# Fitting a nanobody to a helical patch on a DUF4351 protein

A binder at this site has to cover greasy side chains while accommodating the acidic and basic ones between them, and any polar group it buries needs a partner to replace water. The target is a DUF4351 domain-containing protein from Eisenbergiella, possibly just one domain of it, and the binder is a nanobody.

Target sequence: MSIFEYNEEEEMRKLREGEREIWEKRGKAKGKAEDLLLILEFRWTVPGWLKERIFQEADALQLESWMKAAMSAGTMKDFLEKTGLSET

Starting nanobody: DVQLVESGGGLVQAGGSLGLSCAASGTTSTNYMAGWYRQAPGKQREMVATSLSSGLLIYADSAKGRFTISRDNAKNTVYLQMNSLKPEDTAVYYCNYIIRYGDRPAEEYWGQGTQVTVSS

Modelled complex:
């Protein structure tokens, strides 16, 4: 097995590992987005722009922060103020 | 009329354990979000743990690994098992139910609170 063949195999391995990490992040964020919507929709009417923004968010830590805000907020308006979310 | 009956509070030494329970009477709905909040003197009320009817469990960072929320839908009761208690856990603990009745807006109910005191 040549040095160049080893380098190609390693590069393909790195690409596959990178893809796995991306898919894991997307799945984690999608799960958190669904959880956040369950919390919000249980209590309030959620506008369509907010649903769209939540599902566009790829950072699960950001979504966790929004979930904490949703649990501490008294109204949808309070939630939007705490998170800084707005229709653009 | 929905009524919440809390039990299980008290005085315990640091490192000890307590179990809280909160039963909701006057409703047949199992579609509820229920859990526990706490308020220490001079602090704002904060969420400790919440259970959604979907099966989702939410814990405050301070509770993770030490507290366990569970529910018994047949009894409309939510439980909080608190282990490895610290003096910082001293607070009045309130149960909270948010109950949905079909497509109507959810209704929120609070318990009277139960004191938990953790001595060093």
């Amino acid at each position: 097995m040549s040095i160049f063949e080893y380098n190609e195999e390693e590069e393909m391995r790195k690409l596959r590992e990178g893809e796995r990490e991306i898919w894991e992040k997307r799945g984690k964020a999608k799960g958190k987005a669904e959880d956040l919507l369950l919390i919000l929709e249980f209590r309030w009417t959620v506008p369509g722009w907010l649903k769209e923004r939540i599902f566009q968010e790829a950072d699960a830590l950001q979504l966790e922060s929004w979930m904490k805000a949703a649990m501490s907020a008294g109204t949808m308006k309070d939630f939007l103020e705490k998170t800084g979310l707005s229709e653009t | 009329d929905v009524q919440l009956v809390e039990s299980g509070g008290g005085l315990v030494q640091a490192g000890g354990s307590l179990g809280l329970s909160c039963a909701a009477s006057g409703t047949t709905s199992t579609n509820y979000m229920a859990g526990w909040y706490r308020q220490a003197p001079g602090k704002q009320r904060e969420m400790v743990a919440t259970s959604l009817s979907s099966g989702l469990l939410i814990y405050a960072d301070s509770a993770k690994g030490r507290f366990t929320i569970s529910r018994d839908n047949a009894k409309n009761t939510v439980y909080l098992q608190m282990n490895s208690l610290k003096p910082e856990d001293t607070a009045v603990y309130y149960c909270n139910y948010i109950i949905r009745y079909g497509d109507r807006p959810a209704e929120e109910y609070w318990g009277q609170g139960t004191q938990v005191t953790v001595s060093s």

Numbering runs sequentially along each chain, without an antibody scheme. All structures and effects on binding here are a prediction model's informed guesses, and none has been measured. Each mutant is built from and compared with the parent, the best design up to that point.

## CDR1 and CDR2 along the helix

The binder's Y32, in CDR1, only grazes the target's F42. Is Y32R predicted to bind more strongly or more weakly than the parent?

More weakly. The mutant has no reliable modelled placement, and so slight an original contact does not explain why.

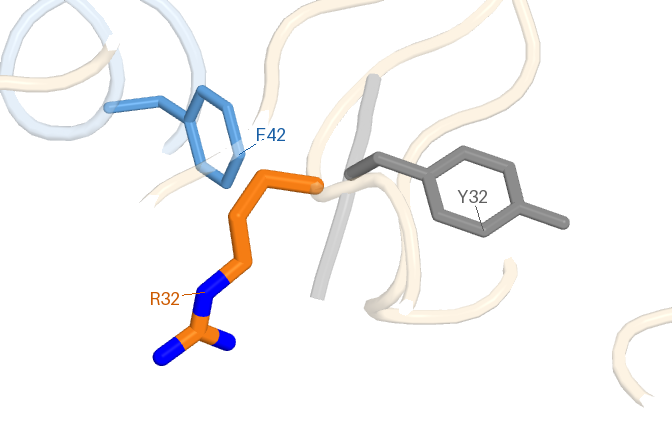
Y32R beside F42, with the mutant overlaid on the parent's pose; in all close-ups, old side chains are gray, new ones orange and target residues blue. In every panel, a dashed line is a polar contact in that particular model; the discussion ignores those that don't recur across predictions.

The binder's N31 rests on the target's F42, and L52 in CDR2 lies against the target's L38 and I39. How does N31W/L52E rate for binding?

Harmful, by prediction, and again no pose is dependable. Glutamate may suit its oily neighbours poorly, or tryptophan may be too bulky, but the two effects cannot be separated.

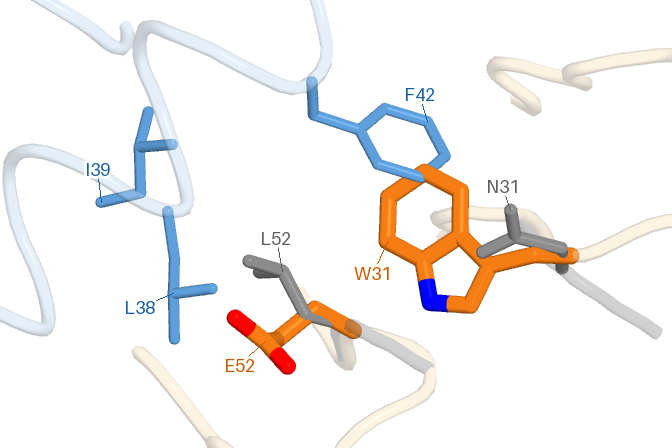
N31W/L52E overlaid on the parent's pose, with target L38, I39 and F42.

L52T alone puts a small, polar side chain in place of that leucine on L38 and I39. Does the mutant lose affinity?

Yes, predicted affinity falls. The binder adopts a different pose, with T52 touching and hydrogen-bonding to the target's D35. That bond presumably fails to repay the lost hydrophobic packing.

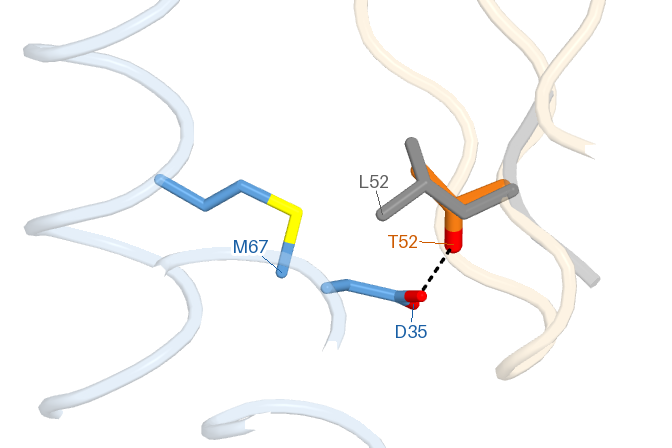
L52T near target D35 and M67, with the parent overlaid on the new pose.

## Around the target's F42

The binder's M33 contacts the target's F42, R43 and M71. In CDR3, I98 contacts F42 and R43, while I99 has no lasting contact. Does M33S/I98L/I99Y bind more tightly than the parent?

No, predicted binding is far weaker, with no trustworthy pose. Shrinking one side chain on F42 and reshaping another could hollow out the interface, though no single edit can be blamed.

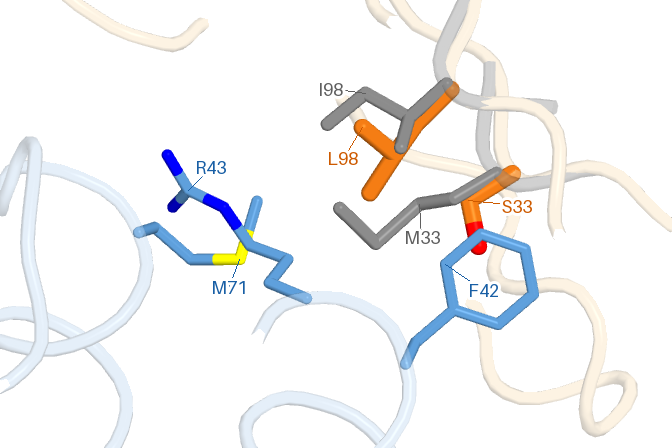
M33S and I98L overlaid on the parent's pose, with target F42, R43 and M71.

M33I/L52T/R100K changes the methionine on F42, R43 and M71, the leucine on L38 and I39, and a CDR3 arginine that lies on the target's F42 and hydrogen-bonds to its E41 backbone. True or false: binding changes very little?

True, as computed, although the pose changes. I33 now meets L38 and I39, T52 bonds to D35, and K100 touches L38. Since L52T alone is unfavorable, the other edits seem to compensate, perhaps by covering the patch that leucine leaves.

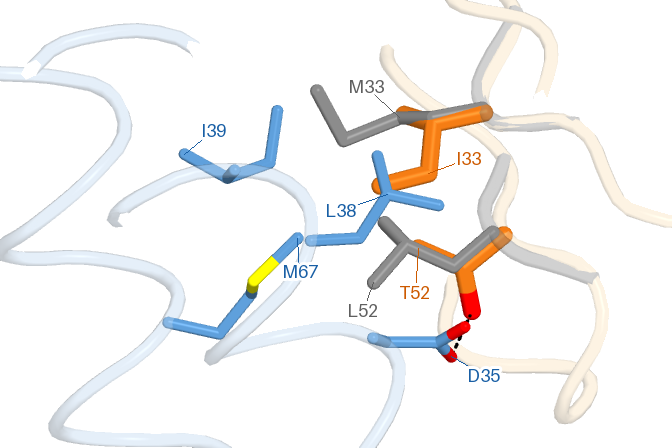
M33I and L52T with target D35, L38, I39 and M67, the parent overlaid on the new pose.

Y32D puts an acid where the binder's tyrosine brushes F42. Is this mutant stronger or weaker than the parent?

Neither: the two are predicted to be about level. D32 also just brushes F42, and the binder's L52 loses contact with I39. The aromatic ring appears dispensable, though the contacts do not show why aspartate fares better than arginine.

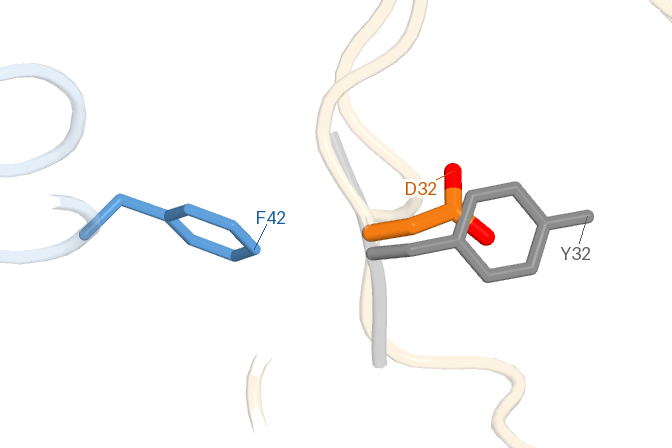
Y32D beside target F42.

The binder's Y32 and A106 both skim F42, while R100 lies on it and bonds to the E41 backbone. How does Y32F/R100I/A106W rate?

Very harmful in the prediction, which finds no convincing pose. Isoleucine cannot make arginine's side-chain hydrogen bond, and tryptophan may crowd CDR3, but either explanation is tentative.

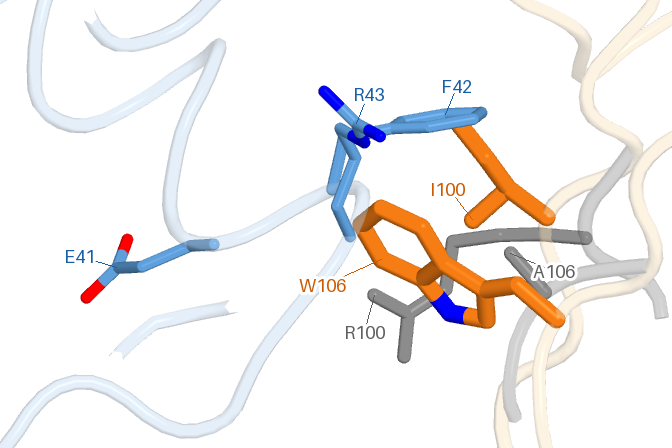
R100I and A106W overlaid on the parent's pose, with target E41, F42 and R43.

## CDR3 and the end of the helix

A106G removes the methyl group from the CDR3 alanine that skims F42. Does the mutant lose affinity?

No, it gains predicted affinity and becomes the parent. G106 forms a backbone-to-backbone hydrogen bond with F42. The binder's R100 now packs against E41 and its P105 against the target's W44, although its K64 comes near the like-charged target K68. Glycine's small size and flexibility probably let the loop settle closer.

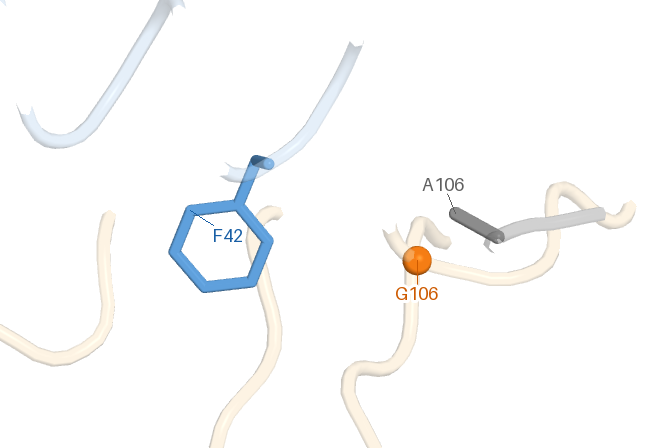
A106G beside target F42.

The binder's S53 in CDR2 lightly touches F42, and P105 sits against W44. Does S53A/P105V bind more tightly than the new parent?

No, modelled binding is weaker. A53 has no consistent contact, V105 touches both R43 and W44, and R100 loses its packing on E41. Proline may help hold the loop's shape, but the serine edit could also be responsible.

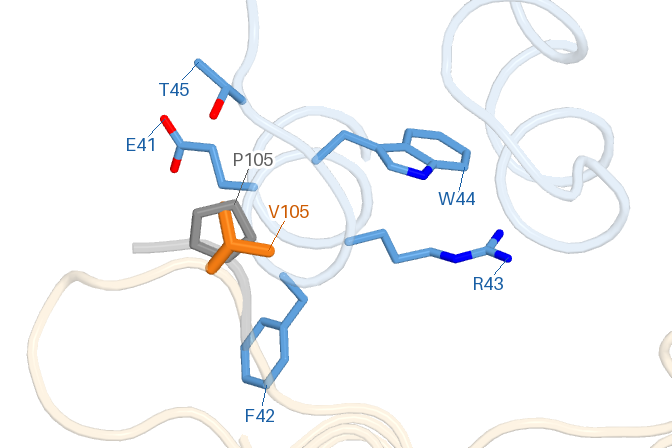
P105V with target E41, F42, R43, W44 and T45.

R100K exchanges the binder's arginine on E41 and F42 for another long, positive side chain. True or false: binding changes very little?

True, according to the prediction, and the parent stays. K100 keeps the F42 contact but no longer packs on E41. Either residue's hydrocarbon stem can probably lie against the ring.

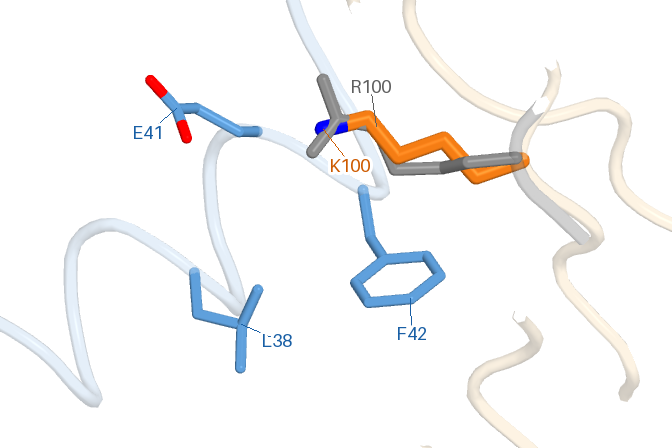
R100K with target L38, E41 and F42.

The binder's Y32 grazes F42, L56 in CDR2 rests on the target's D35, and G106 bonds to the F42 backbone. Is Y32F/L56P/G106N stronger or weaker?

Much weaker, as modelled. F32 and P56 keep their predecessors' contacts, and N106 bonds to the backbones of E41 and F42, but R100 loses E41 and P105 loses W44. Asparagine may displace CDR3, or proline may distort CDR2. Either way, new hydrogen bonds do not guarantee a better fit.

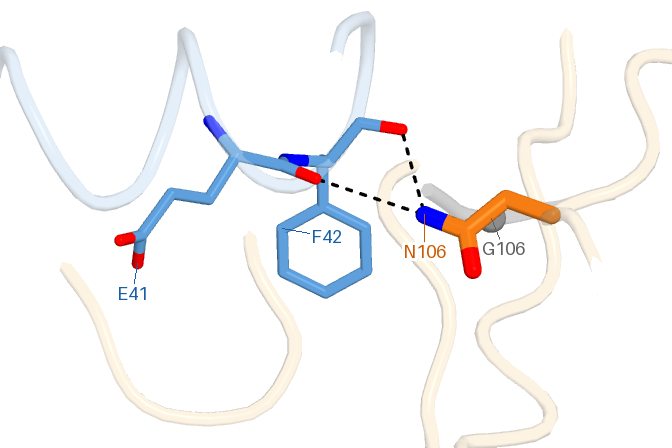
G106N with target E41 and F42.

## From D35 across to M71

The binder's L52 lies on L38 and I39, and S54 only just reaches L38. How does L52V/S54N rate?

Beneficial, by prediction, and both edits pass into the parent. V52 retains L38, while N54 packs on L38 and hydrogen-bonds to D35. The pair plausibly gains a polar partner for D35 while keeping position 52 hydrophobic, though neither edit is tested alone.

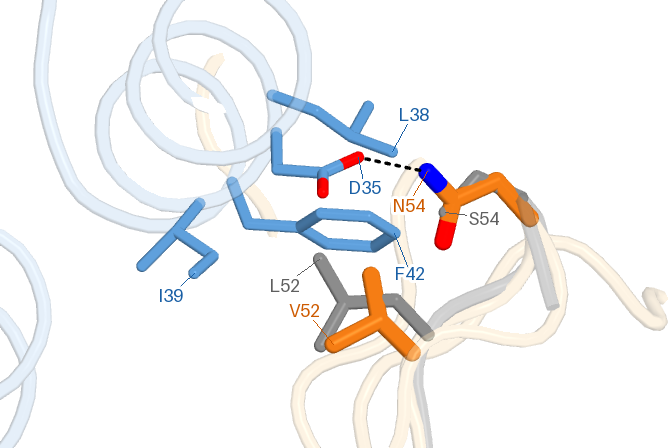
L52V/S54N with target D35, L38, I39 and F42.

In this parent, R100 still contacts E41 and F42. Does R100K lose affinity here?

No, predicted affinity is preserved, and the parent is unchanged. K100 lies on F42 and this time bonds to the E41 backbone, again suggesting that the two basic residues can do similar work.

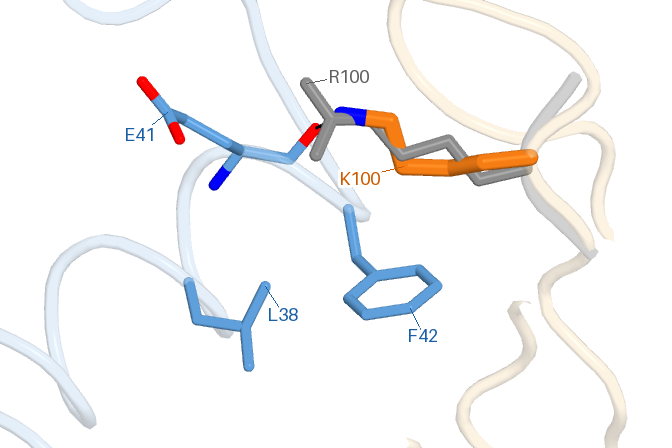
R100K with target L38, E41 and F42.

The binder's N31 now touches F42 only lightly, and L56 rests on D35. Does N31G/L56I bind more tightly?

No, computed binding is far weaker. G31 and I56 keep those contacts, yet V52 loses L38, N54 loses its bond to D35, and I98 loses F42. A looser CDR1 or isoleucine's branch near the backbone could shift the loops; which matters is unresolved.

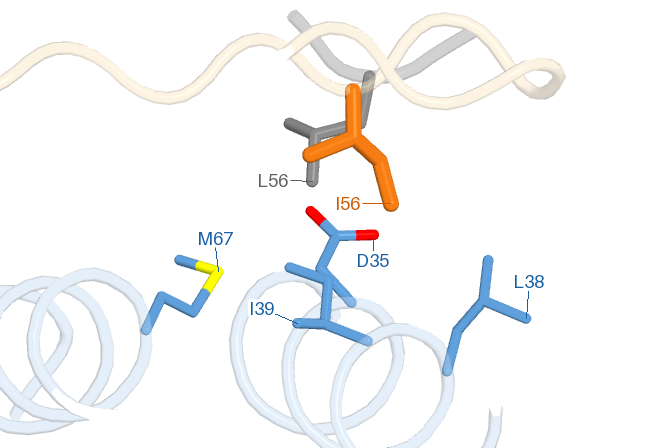
L56I with target D35, L38, I39 and M67.

The binder's T28 in CDR1 makes no lasting contact, M33 spans I39, F42, R43 and M71, and R100 contacts E41 and F42. True or false: T28I/M33I/R100K changes binding very little?

False: predicted binding improves, and all three edits enter the parent. I28 still has no steady contact, I33 covers I39, F42 and M71, and K100 lies on F42. N31 and S53 gain packing on F42, and V52 on I39, while the binder's M47 leaves M71 and its I58 leaves I39 and M71. Since R100K alone is neutral, a snugger fit around I33 is a plausible cause, but it is not isolated.

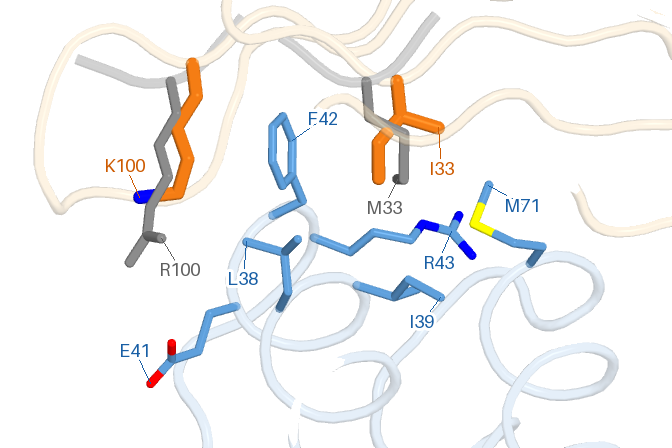
M33I and R100K with target L38, I39, E41, F42, R43 and M71.

L56D places an acid where the binder's leucine rests on D35. Is the mutant stronger or weaker?

Far weaker, in the prediction. D56 sits close to D35, and their repulsion probably unsettles the interface: I33 loses M71, V52 loses I39 and N54 loses L38. The binder's Y37 gains packing on M71 and its K64 forms a salt bridge with the target's E64, but its D61 also approaches that same acid.

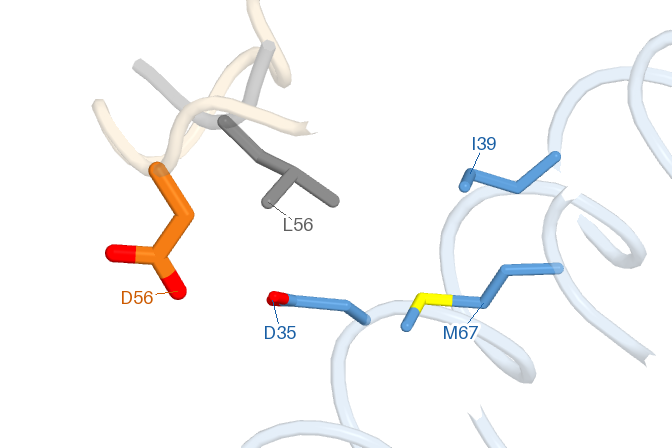
L56D with target D35, I39 and M67.

## What the target wants

The best design carries T28I/M33I/L52V/S54N/R100K/A106G. It is predicted to bind far better than the start, with a confidently modelled interface.

Final nanobody: DVQLVESGGGLVQAGGSLGLSCAASGTISTNYIAGWYRQAPGKQREMVATSVSNGLLIYADSAKGRFTISRDNAKNTVYLQMNSLKPEDTAVYYCNYIIKYGDRPGEEYWGQGTQVTVSS

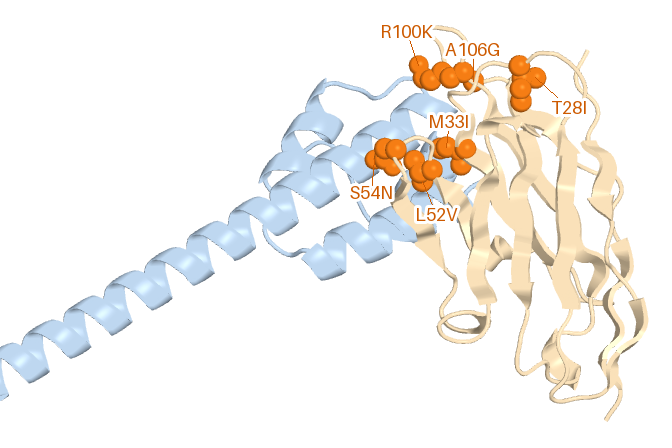
The final complex, with the target pale blue, the binder pale orange and side chains that differ from the start as orange spheres.

The predictions favor close packing around the target's F42, supplied by the binder's N31, I33, S53, I98 and K100. Hydrophobic side chains suit positions 33 and 52, which cover I39, and either lysine or arginine serves at 100. Glycine at 106 has the clearest individual support, allowing a backbone bond to F42 while P105 meets R43 and W44.

At the edges, the favored design pairs neutral, polar N54 with the target's D35 and keeps leucine at 56. Its framework contributes a hydrogen bond from Y37 to the M71 backbone and a salt bridge from D61 to K68, though neither position is varied.

The predictions argue against an acid at 56, arginine at 32 and threonine alone at 52. Larger residues at 106, serine at 33, and proline or isoleucine at 56 also warrant caution, although each appears only alongside other edits.